Antibody swaps against a bacterial helix-turn-helix protein

The target, a bacterial helix-turn-helix domain-containing protein: MTNSDDKGSDKPFLNTVEAAAWLRLTKNTLEKMRVNGRGPAYRKHGRYVRYHIEDLIEYSQANKRRSTSDAD

The starting antibody Fv: VH: EVQLVESGGGLVQPGGSLRLSCVASGLTFDNALVSWVRQAPGKGLEWVSAIIDYEDTTYYSDSVKGRFTISRDSSMNTLYLQMDSLRVEDTAVYFCARGLDDDGISGLVFLASMDYWGQGTLVTVSS VL: QSVVTQPPSVSAAPGQKVTISCSGGSFDLGRSVISWYQQLPGTAPKLLIYDNNKRPSGIPDRFSGSKSGTSATLDITGLQTGDEADYYCGTWDLYYLRTVFGGGTKLTVL

Backbone model:
């Protein structure tokens, strides 16, 4: 079930640049993660990719326990 | 030679409207955050609005949200600011600014940096 | 109404060094990066420093930036009368998704 209007959250969706900024990554790194099936969960609005802040937080928590090398 | 040239400023009464334009030459707006920044006489820089067209994303300061609309025309390499319901406190020189190219830099650097600036266009709102 | 604070003015003699500070108070500069802009009298701002400490092409190395914790500084050495200008720090607010400028610092070269 894809739902870009998650009723449990009022937080804004982020574009790829904003999400990369939040994660301390380049936009290109985050795009590569998406292509490779890694990284935070995302949603599509037509051809645009959107990230929810809660999914970025969840990714950061899981990634914090494994490695910090993804900053490249 | 890179140039950003603003136009469309002038004298307008409170409640009036103006449309500012910024034409770029020597580079395009396509891969950058593009912004309007204003400066009231004798005051500091105040960010107004920005757009990342290829992300379908616009940004507005709280002071202009709902009254100003930022947009682009990529075929004309032009940035616009439609200003409606103008107030005396909107009196300022309005600068067009283009960020760094999205070329392997971090998202923070891309969003935080204004590389090229125009010379500004004066908007005076006075009764 | 800037949440990013700069001293309103600084001054020094030609050939001297000045340091201009930029601090966030409650705004967390530690999670963002800082740019510095020079605005000569009657002109548009010009980018001096980006990504805390990087210089665009054409900016001499007597301009340098640094960031430590929640504070950033712009250092200008070998001051020249042509350095008289207003200097602004700028950043991106990750939480409110907007650009924030400091209030500006007027540099006078005596």

The target site includes helical Val17, Glu18, Ala20, Ala21, Trp22 and Lys27, loop residues such as Asn15 and Arg24, and strand residues Tyr48 and Arg50. Antibody residues are marked VH or VL and numbered sequentially along each chain; unmarked residues are the target's. All structures and binding effects here are model predictions, and experiments might show otherwise. The parent sequence is always the best design so far.

Problem: Does combining VH p.Tyr59Phe and p.Leu111Ile with VL p.Gly30Val and p.Leu97Pro weaken or strengthen binding?

Solution: It greatly weakens predicted binding, leaving no reliable complex. VH Tyr59 hydrogen-bonds to Asn15 and Glu18, and phenylalanine lacks its hydroxyl. But VH Leu111 meets Val17, VL Gly30 bonds to Arg24, and VL Leu97 touches Leu14 and Glu18, so any swap could contribute.

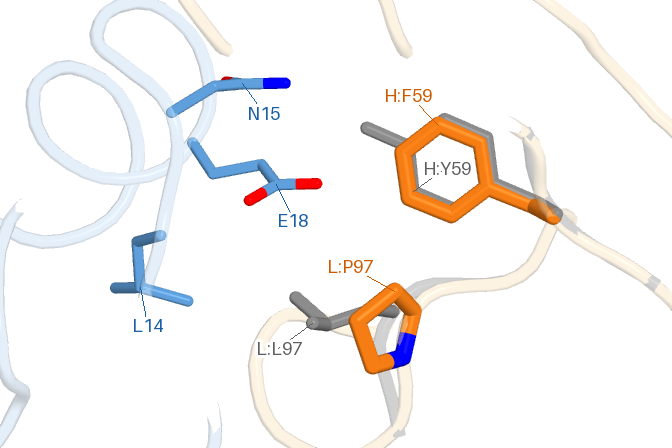
VH p.Tyr59Phe and VL p.Leu97Pro overlaid on the parent's pose, with old side chains gray, new ones orange, and target Leu14, Asn15 and Glu18 blue. The close-ups each come from a single predicted structure, whose polar contacts are dashed; the discussion ignores those that don't recur across predictions.

Problem: Suppose we might order the mutant with VH p.Tyr59Lys and p.Gly104Ser. Does it bind better or worse?

Solution: Far worse, by prediction, with no dependable placement. Lysine could in principle pair with Glu18, but gives up tyrosine's ring and hydroxyl. Serine may also restrict CDR-H3 where VH Gly104 skims Thr26.

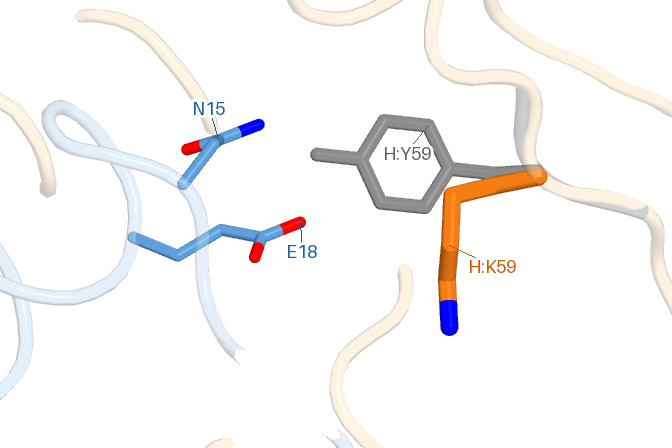
VH p.Tyr59Lys overlaid on the parent's pose near Asn15 and Glu18.

Problem: Is binding preserved with VL p.Leu97Lys?

Solution: Preserved and improved, the model predicts. Leucine in CDR-L3 rests against Leu14 and Glu18. Lysine keeps the Glu18 contact, adds a salt bridge to it, and hydrogen-bonds to the backbones of Asp10 and Phe13. This polar match apparently outweighs a backbone hydrogen bond lost between VL Arg31 and Arg24. The mutant becomes the parent sequence.

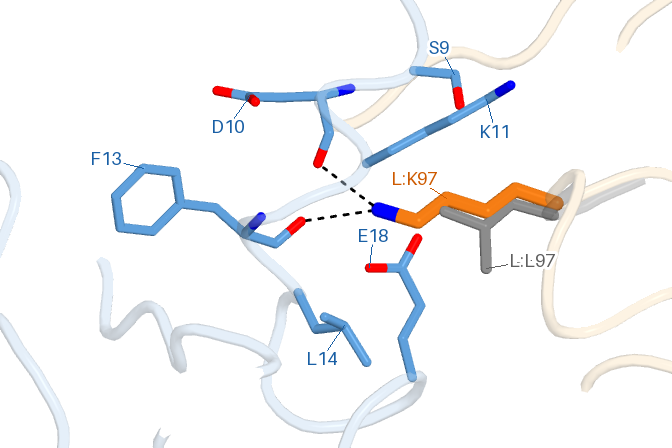
VL p.Leu97Lys near Asp10, Phe13, Leu14 and Glu18, with the old binder overlaid on the new pose.

Problem: Imagine changing the parent sequence only by VH p.Gly107Ala. How would affinity compare?

Solution: Predicted affinity is lower. Alanine retains this CDR-H3 position's backbone hydrogen bond with Leu25 and adds contacts with Val17, Ala20 and Ala21. However, the antibody shifts: VH Glu55 loses its Asn15 contact and backbone hydrogen bond to Arg50, and VH Asp102 stops packing against Lys27. Those losses may exceed the methyl group's benefit.

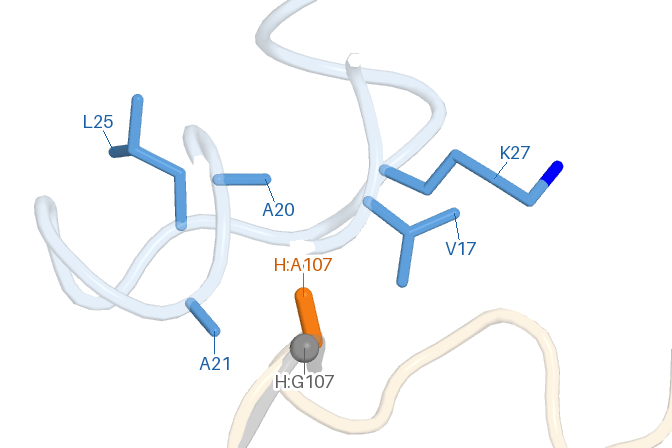
VH p.Gly107Ala beside Val17, Ala20, Ala21 and Leu25.

Problem: Do VH p.Ile52Glu, p.Tyr54Ala and p.Phe110Leu with VL p.Gly30Met weaken or strengthen binding?

Solution: They sharply weaken modelled binding, and no trustworthy arrangement emerges. Aromatic rings disappear near Val17, a charge arrives near Asn15, and methionine replaces the glycine bonded to Arg24. Poorer hydrophobic cover is plausible, though no swap is isolated.

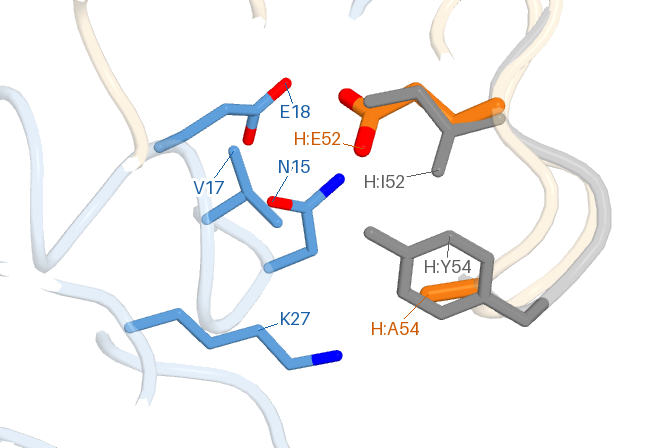
VH p.Tyr54Ala and p.Ile52Glu overlaid on the parent's pose near Asn15, Val17, Glu18 and Lys27.

Problem: We could order VH p.Ile52Met, p.Asp102Tyr and p.Gly107Ala with VL p.Tyr96Lys. Would that bind better or worse?

Solution: Better, in the prediction, and all four swaps are carried forward. Methionine reaches Val17, tyrosine lies against Lys27 without aspartate's salt bridge, and alanine again meets Val17, Ala20 and Ala21. VL position 96 still only grazes Lys11. The antibody shifts, bringing VH Tyr54 against Asn15 and into a hydrogen bond with Thr16, while VH Glu55 and VH Asp56 lose contacts. An alanine that hurts alone can thus belong to a favorable combination.

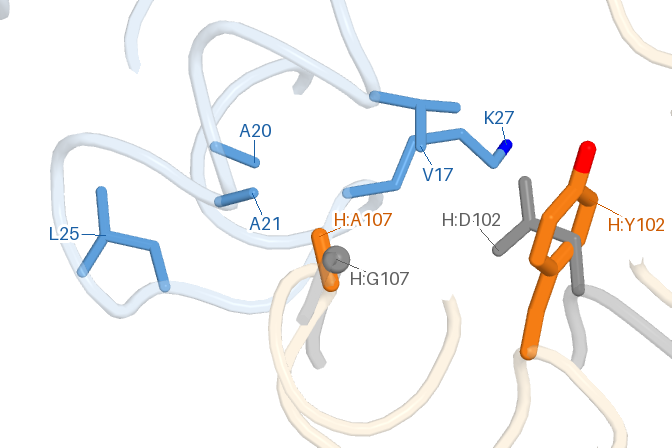
VH p.Gly107Ala and p.Asp102Tyr with Val17, Ala20, Ala21, Leu25 and Lys27.

Problem: Is binding preserved with VH p.Glu55Tyr, p.Tyr102Glu and p.Phe110Thr plus VL p.Leu94Thr?

Solution: No, predicted binding falls steeply, and the antibody cannot be placed with confidence. VH Glu55's salt bridge to Arg50 becomes impossible, while more polar side chains replace those lying against Lys27, Val17, Ala21 and Trp22. The costs cannot be separated.

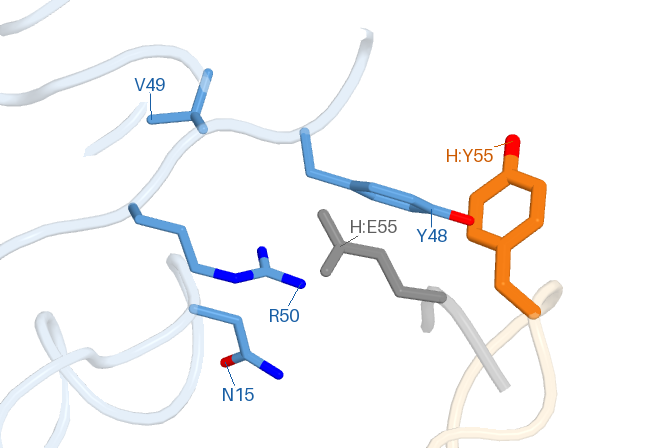
VH p.Glu55Tyr overlaid on the parent's pose near Asn15, Tyr48 and Arg50.

Problem: Picture a mutant differing only by VH p.Tyr102Glu and VL p.Arg31Trp. How would its affinity compare?

Solution: Computed affinity is much lower. Despite its opposite charge, glutamate does not hold Lys27 as tyrosine does, and VH Tyr54 also loses that residue. In CDR-L1, tryptophan keeps the backbone hydrogen bond to Arg24 but loses arginine's packing and hydrogen bond with Trp22. Removing a like charge beside Arg24 evidently does not compensate.

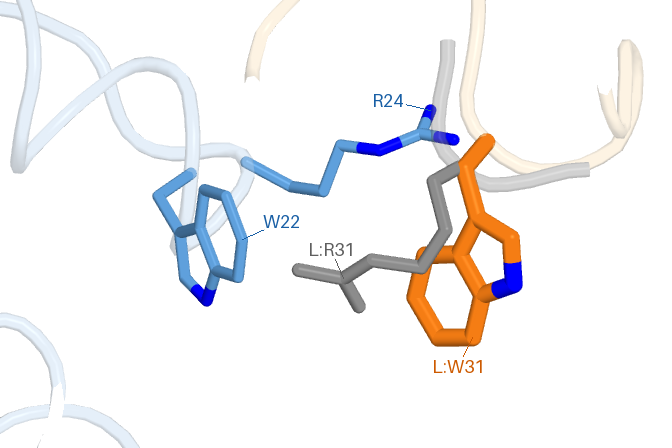
VL p.Arg31Trp beside Trp22 and Arg24.

Problem: Does VH p.Glu55Val with VL p.Leu94Val weaken or strengthen binding?

Solution: It greatly weakens predicted binding. In CDR-H2, valine loses glutamate's Tyr48 contact and Arg50 salt bridge, and neighboring VH Tyr54 releases Asn15 and Thr16. The shorter VL side chain keeps Trp22 but misses Ala21. Both charge and reach may matter.

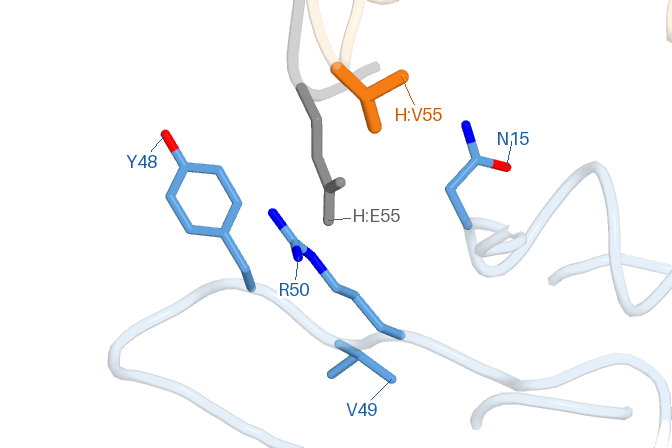
VH p.Glu55Val near Asn15, Tyr48 and Arg50.

Problem: Before ordering VH p.Ser106Asp with p.Leu108Phe, should we expect better or worse binding?

Solution: Better; modelled binding improves, and both swaps join the parent sequence. Serine only brushes Arg24, Leu25 and Thr26, whereas aspartate settles against Arg24 and forms a salt bridge. Phenylalanine keeps leucine's partners, Ala21 and Arg24, with a broader surface. The charge pair is a likely contributor, but neither swap is tested alone.

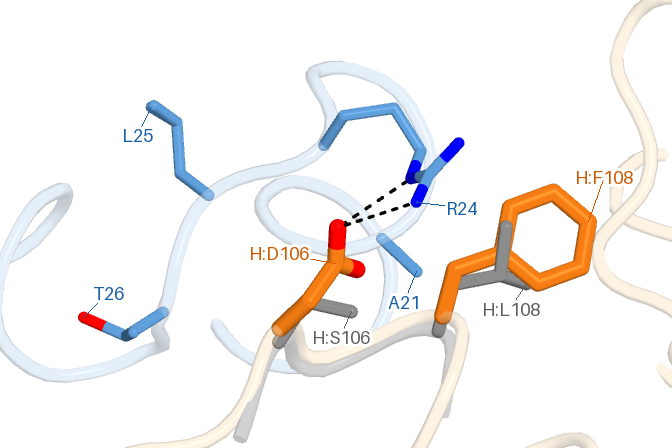
VH p.Ser106Asp and p.Leu108Phe with Ala21, Arg24, Leu25 and Thr26.

Problem: Is binding preserved with VH p.Phe110Trp?

Solution: Yes, predicted binding is essentially unchanged. Either ring covers Val17, suggesting that the larger one fits but adds little. The parent sequence keeps phenylalanine.

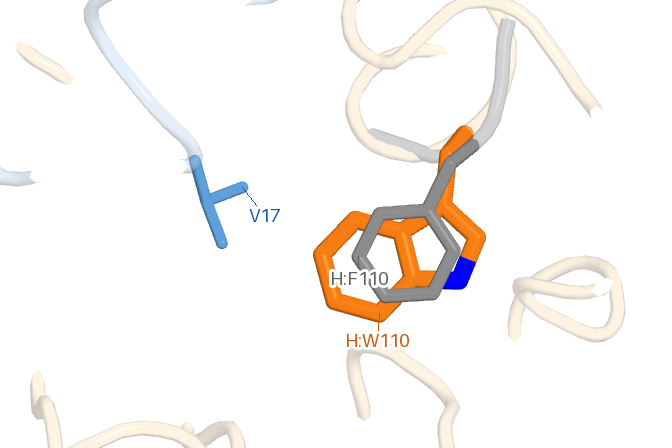
VH p.Phe110Trp beside Val17.

Problem: Imagine VH p.Phe108Ala and p.Val109Leu with VL p.Val33Ile and p.Lys97Leu. How would affinity compare?

Solution: Predicted affinity is lower. VH Ala108 keeps Ala21 but loses Arg24, and VL Leu97 regains Leu14 but cannot make lysine's bonds to Glu18 and Phe13. VH position 109 has no stable contact either way. New packing by VL Ile33 against Arg24 and VL Arg31 against Trp22 seems insufficient compensation.

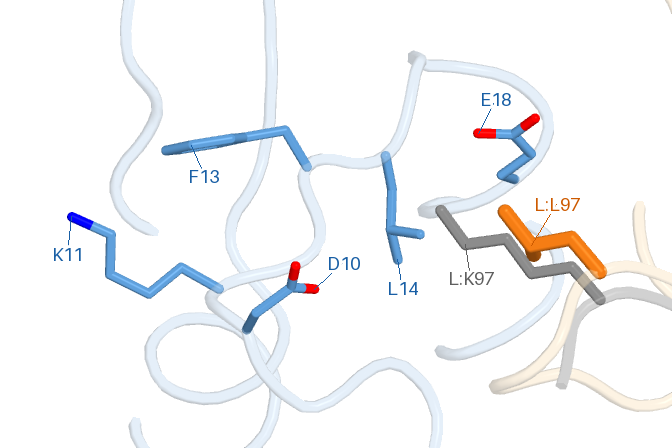
VL p.Lys97Leu near Lys11, Phe13, Leu14 and Glu18.

Problem: Does VH p.Phe110Arg weaken or strengthen binding?

Solution: It weakens computed binding. Arginine leaves Val17 and finds no lasting partner. VH Tyr102 also loses Lys27 and VL Lys97 loses Lys11, although VL Arg31 gains packing against Trp22. Since tryptophan is tolerated, Val17 appears to prefer a hydrophobic ring here over a charge.

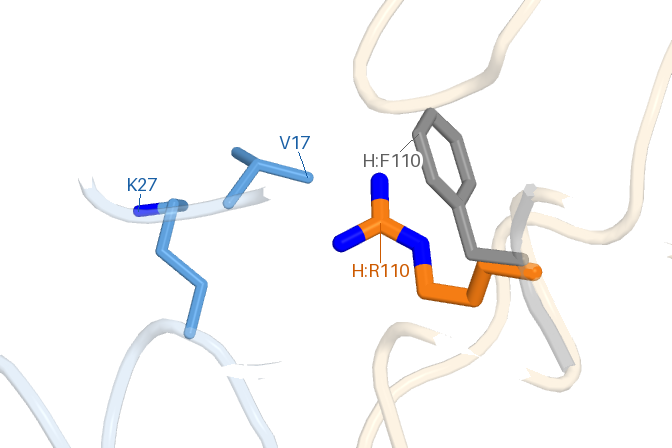
VH p.Phe110Arg with Val17 and Lys27.

Problem: Say we order VH p.Ala107Leu and p.Ala112Ser with VL p.Lys96Tyr and p.Lys97Leu. Is binding better or worse?

Solution: Far worse, the model predicts. VH Leu107 keeps alanine's contacts and extends to Thr26 and Lys27, but VH Leu111 comes off Val17, perhaps through crowding. VL Leu97 again forfeits lysine's polar bonds, while VH Ser112 and VL Tyr96 make no consistent contact. Extra reach at one position need not help the whole interface.

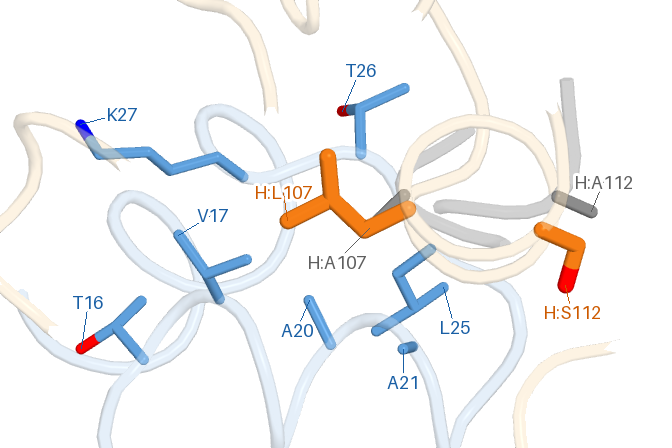
VH p.Ala107Leu and p.Ala112Ser with Val17, Ala20, Ala21, Leu25, Thr26 and Lys27.

Problem: Is binding preserved with VH p.Leu111Ala?

Solution: No, predicted binding is greatly reduced, with no credible complex. Leucine sits against Val17, and trimming it to a methyl group probably leaves a hydrophobic gap or unsettles CDR-H3. Here a single swap accounts for the result.

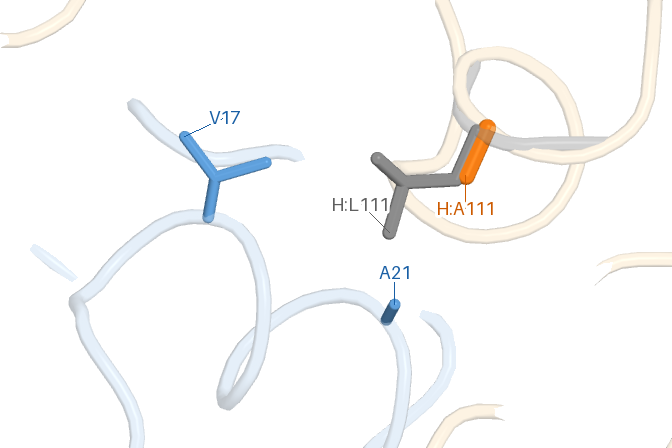
VH p.Leu111Ala overlaid on the parent's pose near Val17 and Ala21.

Problem: Consider a mutant differing only by VH p.Gly104Ser and VL p.Lys97Ile. How would affinity compare?

Solution: Modelled affinity is lower. Isoleucine, like leucine, touches Leu14 and Glu18 but offers no salt bridge or hydrogen bond to Phe13, a likely cost. Serine loses glycine's faint contact with Thr26 and may share responsibility, even though VH Asp106 gains contact with Leu25.

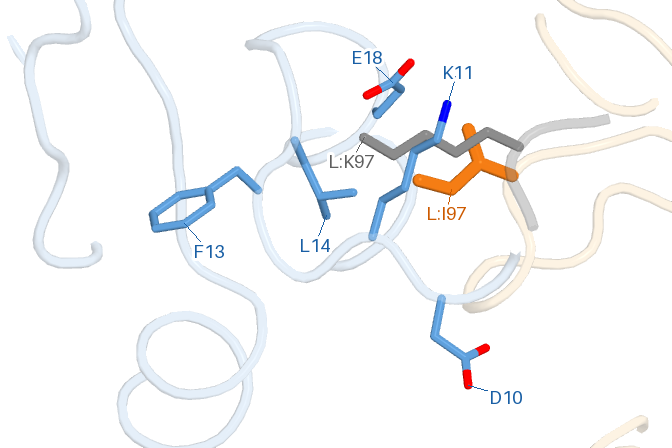
VL p.Lys97Ile near Lys11, Phe13, Leu14 and Glu18.

Problem: Does VH p.Ala107Asp weaken or strengthen binding?

Solution: It severely weakens predicted binding, leaving the antibody's position uncertain. Alanine's methyl group nestles among Val17, Ala20 and Ala21. Aspartate would presumably bury a larger, charged group among side chains that cannot replace the water it sheds.

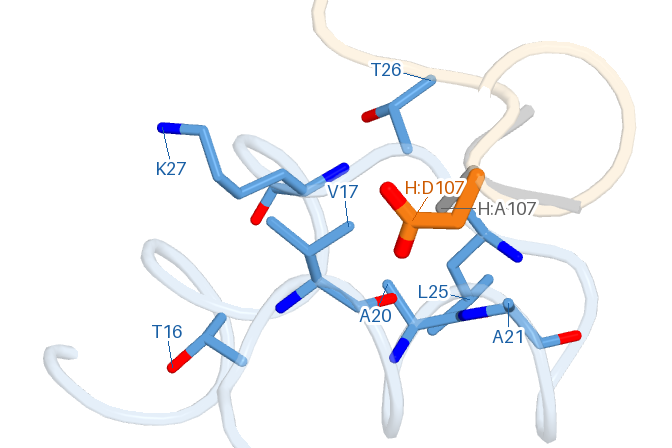
VH p.Ala107Asp overlaid on the parent's pose near Val17, Ala20, Ala21 and Leu25.

Problem: If we order VH p.Glu55Val with VL p.Lys97Asn, do we get better or worse binding?

Solution: Far worse, by prediction. Valine abandons Tyr48 and Arg50. Asparagine still touches Glu18 but loses the salt bridge, the Phe13 hydrogen bond and the Lys11 contact, suggesting that polarity cannot replace lysine's length and charge. Either swap, or both, could drive the drop.

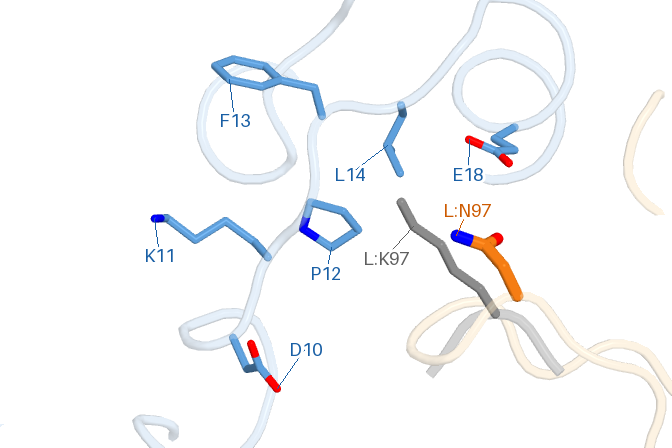
VL p.Lys97Asn near Lys11, Phe13, Leu14 and Glu18.

The best design overall is the tenth mutant, predicted to bind far better than the start. It carries VH p.Ile52Met, p.Asp102Tyr, p.Ser106Asp, p.Gly107Ala and p.Leu108Phe, with VL p.Tyr96Lys and p.Leu97Lys.

Its sequence: VH: EVQLVESGGGLVQPGGSLRLSCVASGLTFDNALVSWVRQAPGKGLEWVSAIMDYEDTTYYSDSVKGRFTISRDSSMNTLYLQMDSLRVEDTAVYFCARGLDYDGIDAFVFLASMDYWGQGTLVTVSS VL: QSVVTQPPSVSAAPGQKVTISCSGGSFDLGRSVISWYQQLPGTAPKLLIYDNNKRPSGIPDRFSGSKSGTSATLDITGLQTGDEADYYCGTWDLYKKRTVFGGGTKLTVL

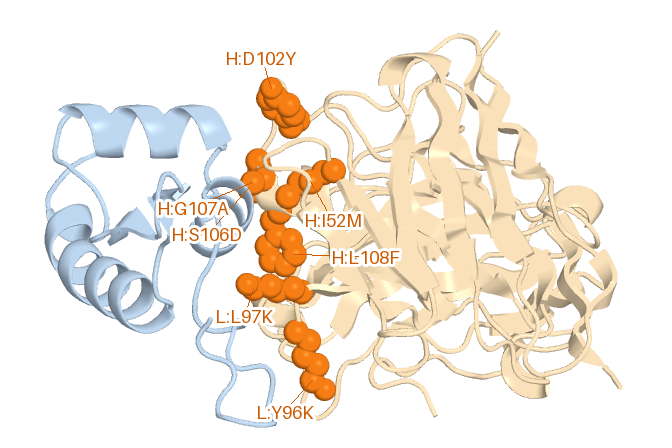
The whole final complex, with the target pale blue, the antibody pale orange, and side chains that differ from the start as orange spheres.

What, then, does this target want? The predictions favor hydrophobic cover over Val17, Ala20 and Ala21: leucine at VH 111, phenylalanine or tryptophan at VH 110, and a small residue at VH 107, whose backbone bonds to Leu25. Alanine succeeds there only alongside other swaps. VH Met52, VH Phe108 and VL Leu94 extend this cover, though their separate contributions are untested.

Around that center, the predictions favor complementary charges: VL Lys97 at Glu18 most clearly and, on the evidence of combined swaps, VH Glu55 at Arg50 and VH Asp106 at Arg24. Tyrosines at VH 54, 59 and 102 meet Thr16, Glu18 and Lys27 respectively, and VL Arg31 bonds to the Trp22 backbone. The predictions argue against aspartate at VH 107, arginine at VH 110, trimming VH Leu111 to alanine, and combinations that remove the charge from VH 55 or VL 97.